Interviewer: The target is a bacterial SDR family oxidoreductase: MKKHGKGRIINITSIAAKNGGGVGSIAYAASKGGVSTLTKGLAKDLIEYNILVNAIAPGVISTPFHDKYSTLEQRAKMVEQIPMGREGTPEETVGSILFLASKHANYITGEIIEVNGGQLMS

The starting nanobody, numbered sequentially along its chain, is: QVQLQESGGGLVQAGGSLRLSCAASGRTFSILTMGWFRKAPGKEREFVAAIELILDTTYYADSVKGRFAFSRDNAKNTVYLQMNSLKPEDTAVYYCVASPYIIIYSGFEELYHYWGQGTQVTVSS

Here is the predicted structure of the unmutated complex.
């Protein structure tokens, strides 16, 4: 017997999957492109098991590690590309994950939600 | 890589309790779901419980709901399975598992990339 009930998989990809990432980040960007493609493939393969597969694609998110190792100049340049004029916070990615995990997303699979302050609109 | 080390298994009488531990090491920052599967003799592996680490959501197989409780210690990269009111049918090898995916409400073992070596739990009548 196949398993009953609903399942949800939420992958974390990146804006880099679509824009190629920053200078020197080709391997990172390629790997995140792979996650984006995997999301669509798993969505098709797993629908027969009532498993929905989606992803979020964060843009520039402020983290303690990122804050420690970025210059003020580097951050200013990143922020110039963001219509909201700032980096996002880790907490600001949680809402999209909660939505995709909820019953309100029952007709959504294979979707990648951009969480980037308007930096990339697809 | 990620390595998972289980502990806390053993022999216990029916109605008793055990607490399983699973310590993760290696590239643990990539782990977004941790859980437990079990394999009883003559049966297929079955899902027991999991915790999704972003939303801190736990879920349990119907056969253990209300008796087993998940917890974690983020500082030590360790999860725990408190098993209460144990029954002979809980006898199995318990495997700690982990995944780079946020997995909600799925016992699909193929979604779990990392597996421990297992710890034996035996519940006598």
């Amino acid at each position: 017997m196949k398993k009953h009930g609903k399942g949800r998989i939420i992958n974390i990809t990146s804006i880099a999957a679509k824009n190629g990432g920053g200078v020197g980040s080709i391997a990172y960007a390629a790997s995140k492109g792979g996650v984006s493609t995997l999301t669509k493939g798993l969505a098709k393969d797993l629908i027969e098991y009532n498993i929905l597969v989606n992803a979020i694609a964060p843009g520039v998110i402020s983290t303690p590690f990122h804050d420690k190792y970025s210059t003020l100049e580097q951050r200013a340049k990143m922020v110039e590309q963001i219509p909201m004029g700032r980096e996002g916070t880790p907490e600001e990615t949680v809402g999209s994950i909660l939505f995709l995990a909820s019953k309100h997303a029952n007709y959504i699979t294979g979707e990648i939600i951009e969480v980037n302050g308007g930096q990339l609109m697809s | 890589q990620v390595q998972l080390q289980e502990s806390g298994g053993g022999l216990v009488q029916a109605g008793g309790s055990l607490r399983l531990s699973c310590a993760a090491s290696g590239r643990t920052f990539s782990i977004l779901t941790m859980g437990w599967f079990r394999k009883a003799p003559g049966k297929e592996r079955e899902f027991v419980a999991a915790i999704e680490l972003i939303l801190d959501t736990t879920y349990y197989a119907d056969s253990v709901k209300g008796r087993f409780a998940f917890s974690r210690d983020n500082a030590k990269n360790t999860v725990y399975l408190q098993m209460n009111s144990l029954k002979p049918e809980d006898t199995a090898v318990y495997y700690c598992v982990a995944s780079p995916y946020i997995i909600i409400y799925s016992g699909f073992e193929e979604l779990y990339h990392y597996w421990g070596q297992g710890t034996q739990v035996t519940v006598s009548s």

Designer: The structures and binding changes are all computed predictions, not measurements.

Interviewer: How does S106N/F108G, in CDR3, fare?

Designer: Predicted binding is about the same. The starting design has no reliable placement on the target, and neither Asn106 nor Gly108 finds a consistent contact. The start remains the parent, the design we build on.

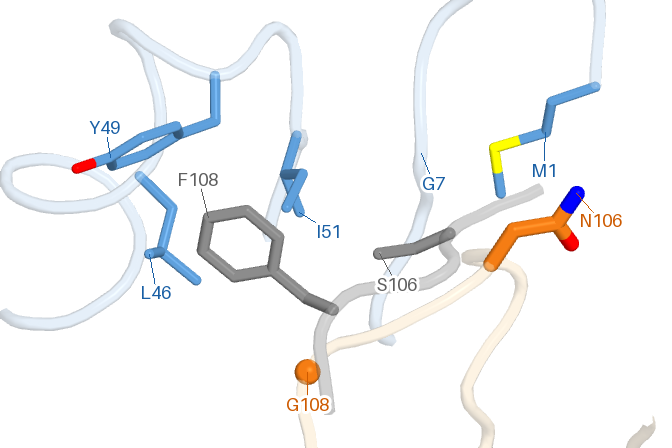
S106N/F108G near target Gly7, Leu46, Tyr49 and Ile51, with old side chains gray, new ones orange and target residues blue. Dashes in these pictures mark polar contacts in a single prediction; some don't hold up in repeat predictions, and the text doesn't count them.

Interviewer: What about D56G/Y105E?

Designer: It outperforms the start by a wide margin in silico and becomes the parent. The nanobody now has a defined pose, with CDR3's Glu105 against target Lys6, while Gly56 in CDR2 makes no stable contact. An acid may suit that lysine, but either mutation could be responsible.

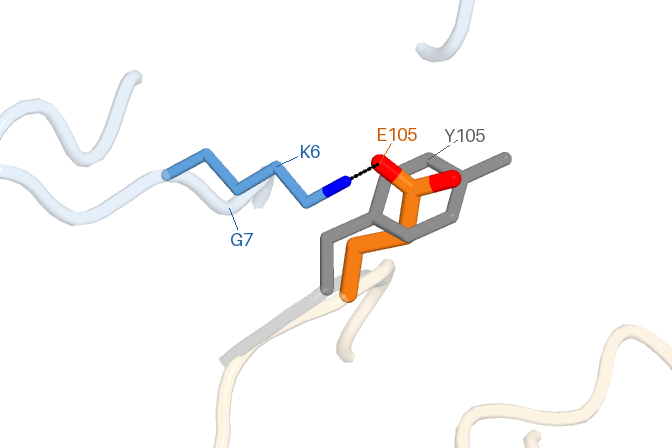
Y105E beside target Lys6 and Gly7.

Interviewer: And I54P/Y59F/I102L?

Designer: Predicted binding is far weaker, and the pose becomes uncertain. In the parent, binder Ile102 forms a backbone hydrogen bond with target Ile10 and nestles against Ile10, Ile12 and Ile97. In CDR2, Ile54 grazes target Ile97 and Tyr59 rests on target Lys6. Leucine may suit strand pairing less well than isoleucine, or proline may distort CDR2.

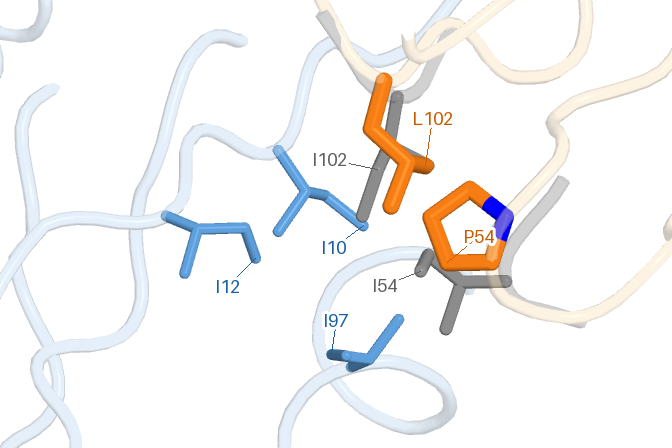
I54P and I102L with target Ile10, Ile12 and Ile97.

Interviewer: What does F108P do alone?

Designer: It underperforms badly in silico. Binder Phe108 covers a hydrophobic patch of target Leu46, Tyr49 and Ile51, and with proline there is no dependable pose. Proline probably both uncovers the patch and constrains the loop.

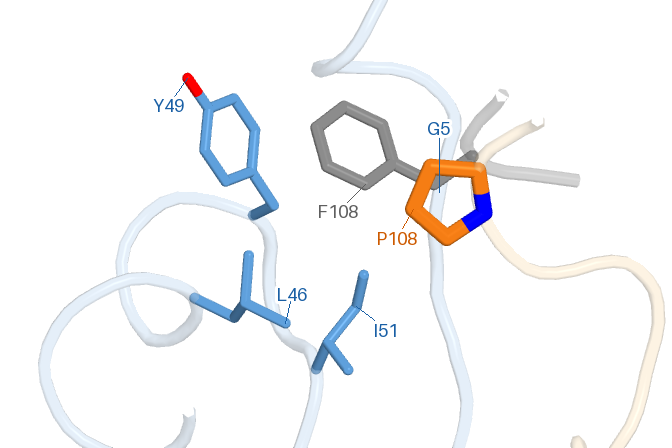
F108P near target Leu46, Tyr49 and Ile51.

Interviewer: What happens with the charge reversal E110R?

Designer: Predicted binding is stronger, so this is the new parent. Neither Glu110 nor Arg110 in CDR3 touches the target consistently, so the contacts don't explain the gain. Longer-range electrostatics is one possibility.

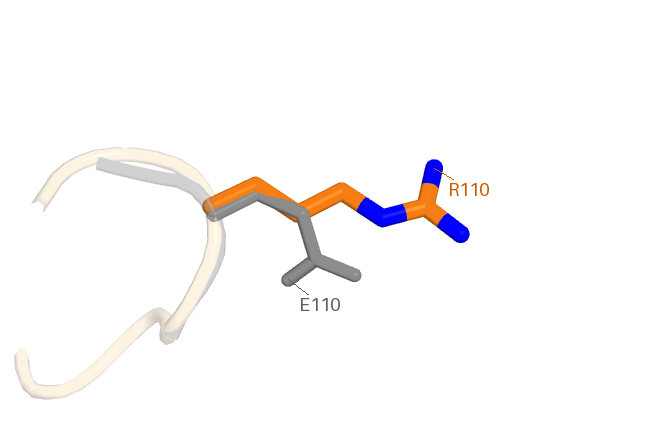
E110R, with no target residue close enough to be drawn.

Interviewer: How about E52D/S106T/F108L?

Designer: It comes out level in silico, and the parent stays. Binder Thr106 sits against target Gly7 and Ile51, which serine only brushes. Leu108 keeps target Tyr49 and Ile51 but gives up Leu46, and binder position 52 has no regular partner either way. Elsewhere, binder Arg110 gains a salt bridge to target Asp45, while binder Ile104 loses target Ala101. Gains and losses may cancel.

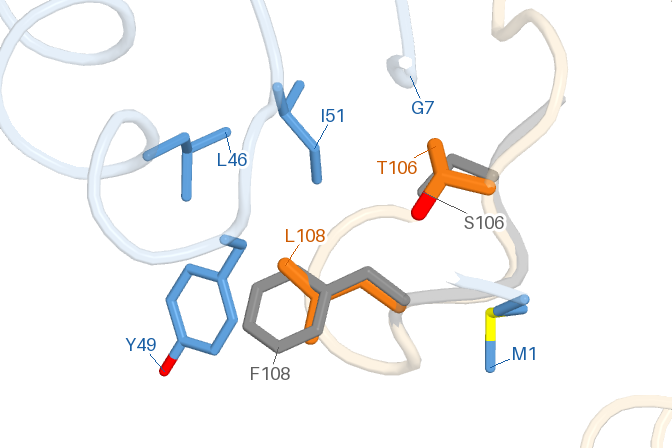
S106T and F108L with target Gly7, Leu46, Tyr49 and Ile51.

Interviewer: And P100D/S106T/F108L?

Designer: This mutant outperforms the parent in silico, and all three mutations carry forward. Thr106 and Leu108 repeat their contacts from the previous mutant, and the salt bridge to target Asp45 appears again, though binder Ile102 loses target Ile12. Neither Pro100 nor Asp100 holds a steady contact. P100D may help indirectly through loop shape, or E52D may have masked a benefit of the shared pair.

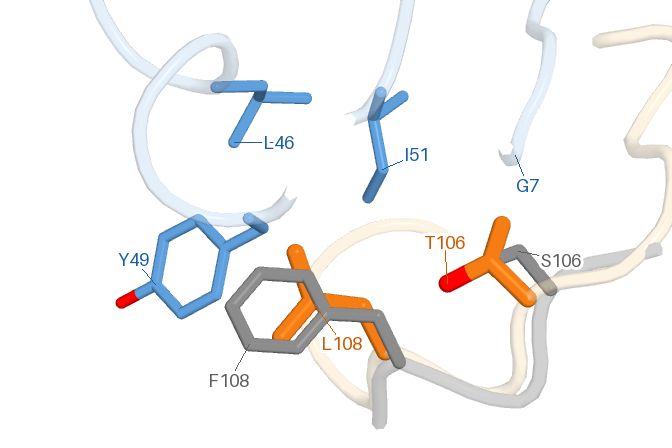
S106T and F108L beside target Gly7, Leu46, Tyr49 and Ile51.

Interviewer: What comes of Y101T/I104Q/E105Q?

Designer: Much weaker predicted binding. Binder Tyr101 spans target Ile9, Asn11, Leu38 and Leu42. Threonine keeps Ile9 and hydrogen bonds to Asn11 and the Ile10 backbone, but misses both leucines. Binder Gln104 retains the backbone bond to target Arg8 without isoleucine's packing on Arg8 and Ala101. Position 105 stays marginal, and binder Arg110 loses its salt bridge. The new hydrogen bonds apparently cannot repay those losses.

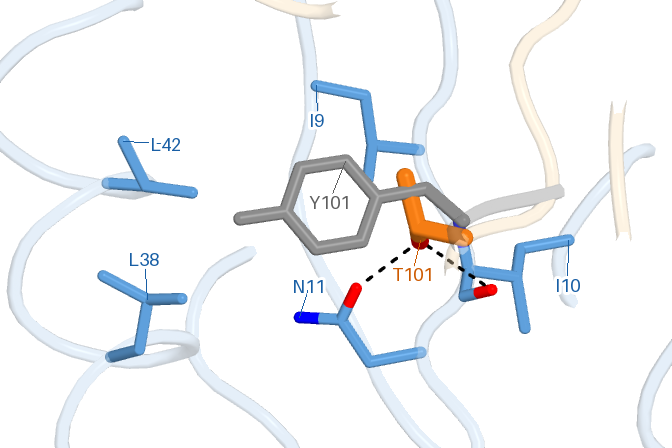
Y101T among target Ile9, Ile10, Asn11, Leu38 and Leu42.

Interviewer: What about L55G/Y101I?

Designer: It underperforms heavily in silico, with no trustworthy pose. Leu55 in CDR2 lies on Ile97 and Leu98 of a target helix, and glycine removes that side chain entirely. Binder Ile101 may also lack tyrosine's reach toward the target's leucines. The two effects can't be separated here.

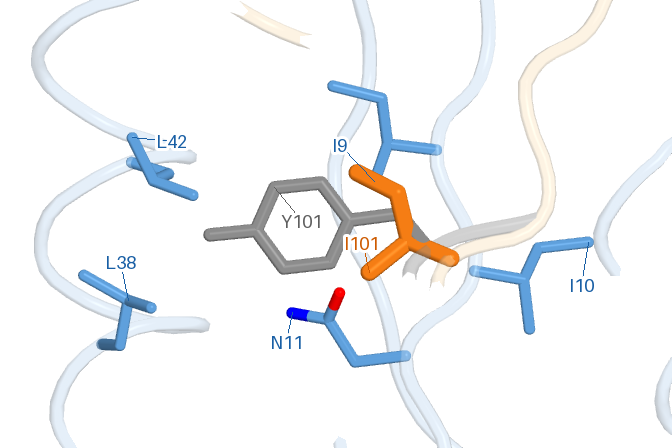
Y101I with target Ile9, Asn11, Leu38 and Leu42.

Interviewer: And Y101W/L111F?

Designer: Predicted binding is essentially unchanged, so the parent stays. Binder Trp101 keeps tyrosine's partners and adds a hydrogen bond to target Asn11. Phe111 extends from target Ile9 to Leu46 and Ile51. However, binder Leu108 loses target Ile51 and Arg110 loses its salt bridge, so the larger rings may simply displace their neighbours.

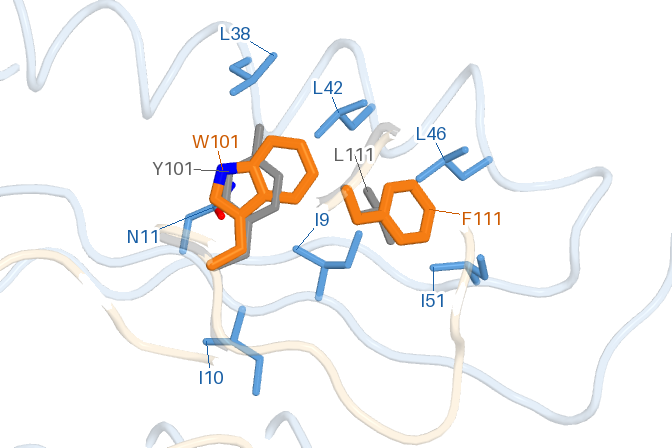
Y101W/L111F with target Ile9, Asn11, Leu38, Leu42, Leu46 and Ile51.

Interviewer: How does Y101M/T106V do?

Designer: It outperforms the parent in silico and replaces it. Binder Met101 contacts target Ile9 and Leu42, fewer partners than tyrosine has, and Val106 keeps target Gly7 and Ile51. Binder Ile104 and Leu108 lose target Ala101 and Tyr49, respectively, so contacts alone don't explain the gain. Valine swaps threonine's hydroxyl for a methyl, which may suit this nonpolar spot, and flexible methionine may fit more easily.

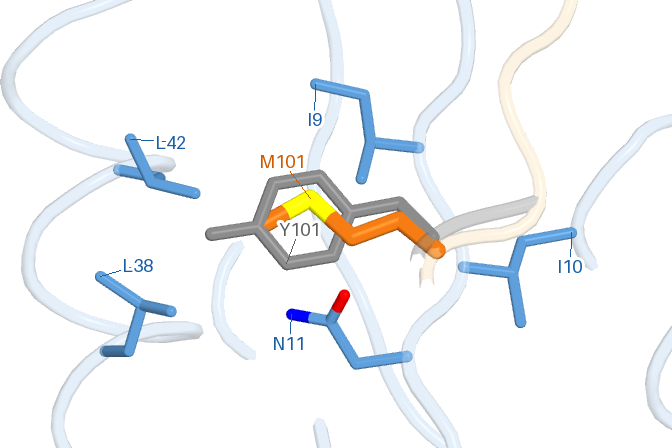
Y101M near target Ile9, Asn11, Leu38 and Leu42.

Interviewer: What does Y59R/I103V give?

Designer: Weaker predicted binding. Binder Tyr59 only skims target Lys3, and arginine loses even that. Position 103 grazes target Arg8 with either side chain, and binder Met101 actually gains target Leu38. The contacts say little, though an arginine near the target's lysines could be unfavorable.

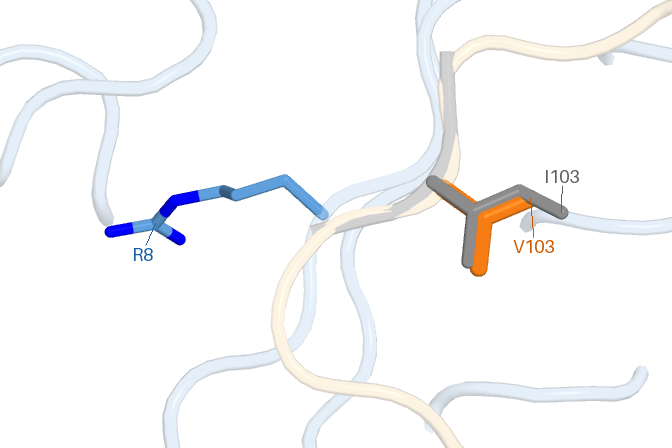
I103V beside target Arg8.

Interviewer: And L32R, in CDR1?

Designer: It ties with the parent in silico and isn't kept. Leucine and arginine both just brush target Ile12, suggesting a tolerant position at the rim.

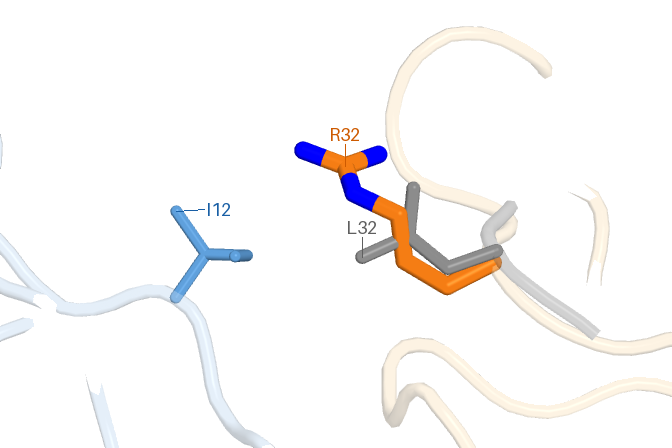
L32R beside target Ile12.

Interviewer: What about L32F at the same position?

Designer: Predicted binding again hardly moves, and the parent stays. Phenylalanine does settle against target Ile12, but an added contact need not bring a gain.

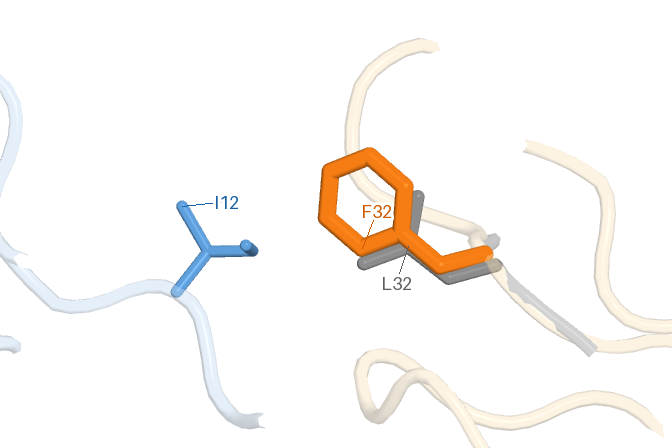
L32F beside target Ile12.

Interviewer: How does L111D fare?

Designer: Predicted binding is far weaker, and the pose is no longer reliable. Binder Leu111 rests on target Ile9. Aspartate would put a charge against that hydrophobic strand residue, probably at a steep cost in lost hydration. As a lone mutation, it shows that this position matters.

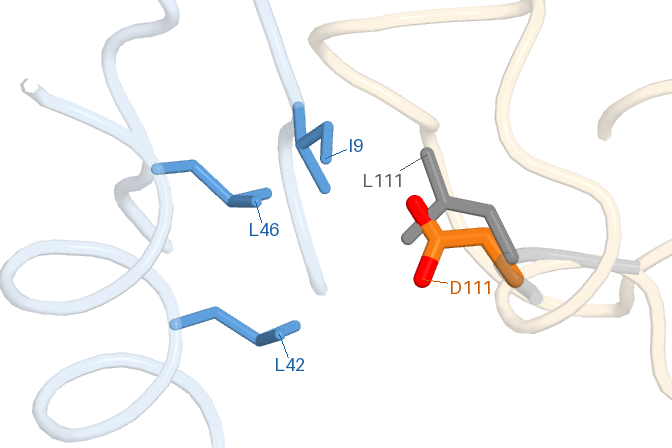
L111D laid onto the parent's pose, near target Ile9, Leu42 and Leu46.

Interviewer: And L55S/I103T/L111Y?

Designer: This mutant greatly underperforms in silico and has no clear placement. All three mutations add hydroxyls: at binder Leu55, which covers target Ile97 and Leu98; at Ile103, which skims target Arg8; and at Leu111, on target Ile9. Losing Leu55 is a plausible cause, consistent with the mutant containing L55G, but neither mutant isolates it.

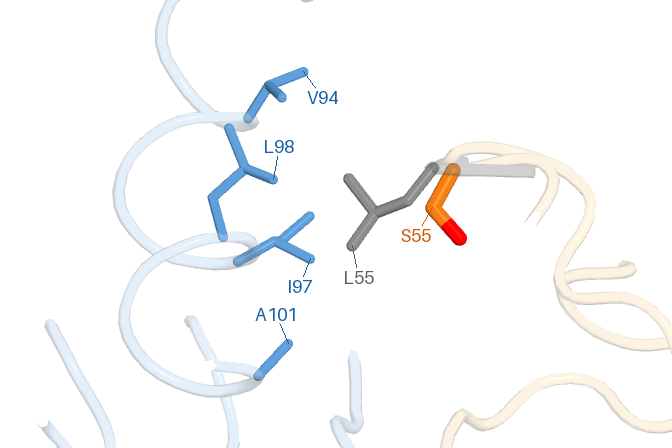
L55S laid onto the parent's pose, near target Val94, Ile97, Leu98 and Ala101.

Interviewer: What happens with I102A/L108V?

Designer: Predicted binding is much weaker, with no settled pose. Binder Ile102 pairs with the backbone of target Ile10 and presses against Ile10 and Ile97, whereas Leu108 now only lightly touches target Leu46 and Ile51. That makes I102A the likelier cause: alanine can form the same backbone bond but offers little packing to support it.

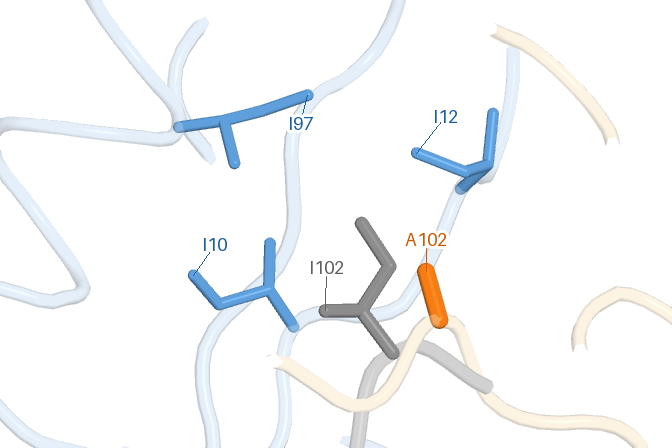
I102A with target Ile10, Ile12 and Ile97.

Interviewer: And V106S/R110E?

Designer: It underperforms the parent in silico. Both mutations restore starting residues. Binder Ser106 loses target Gly7 and only grazes Ile51, while Glu110 gives up arginine's light contact with target Leu42, Asp45 and Leu46. Binder Met101 gains target Asn11, evidently not enough. Reduced nonpolar packing and repulsion from Asp45 could both contribute.

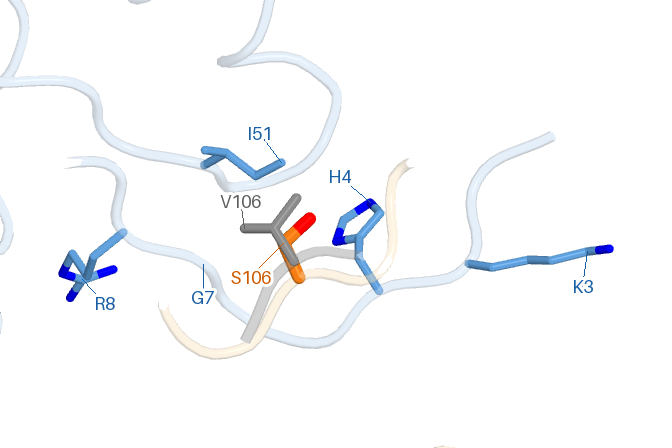
V106S near target Gly7, Arg8 and Ile51.

Interviewer: Which design is best overall?

Designer: The parent that emerges from Y101M/T106V. Relative to the start it carries D56G/P100D/Y101M/Y105E/S106V/F108L/E110R, with far stronger predicted binding and a confidently modelled interface.

Its sequence is: QVQLQESGGGLVQAGGSLRLSCAASGRTFSILTMGWFRKAPGKEREFVAAIELILGTTYYADSVKGRFAFSRDNAKNTVYLQMNSLKPEDTAVYYCVASDMIIIEVGLERLYHYWGQGTQVTVSS

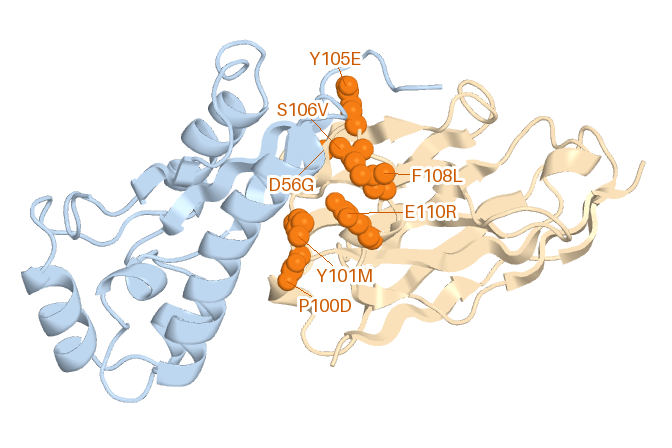
The final complex, with the target pale blue, the binder pale orange and side chains that differ from the start as orange spheres.

Interviewer: So what does this target want from a binder?

Designer: The predictions favor a CDR3 that pairs with the target's strand, through backbone hydrogen bonds from binder Ile102 to target Ile10 and from binder Ile104 to target Arg8. Both isoleucines also pack against those partners, and Ile102 reaches target Ile97.

Around that pairing, they favor hydrophobic side chains: Leu111 on target Ile9, Val106 on target Gly7 and Ile51, and CDR2's Leu55 on target Ile97 and Leu98. Binder position 101 seems to need enough length to reach from target Ile9 to Leu42, as methionine, tyrosine and tryptophan do. At binder position 110, near target Asp45, arginine is preferred to glutamate, while position 32 is tolerant.

The clearest things to avoid in the binder are aspartate at 111 and proline at 108. Combined mutations also argue against shrinking Leu55 or Ile102, putting short branched residues at 101, or trading nonpolar packing at 104 and 106 for polar groups.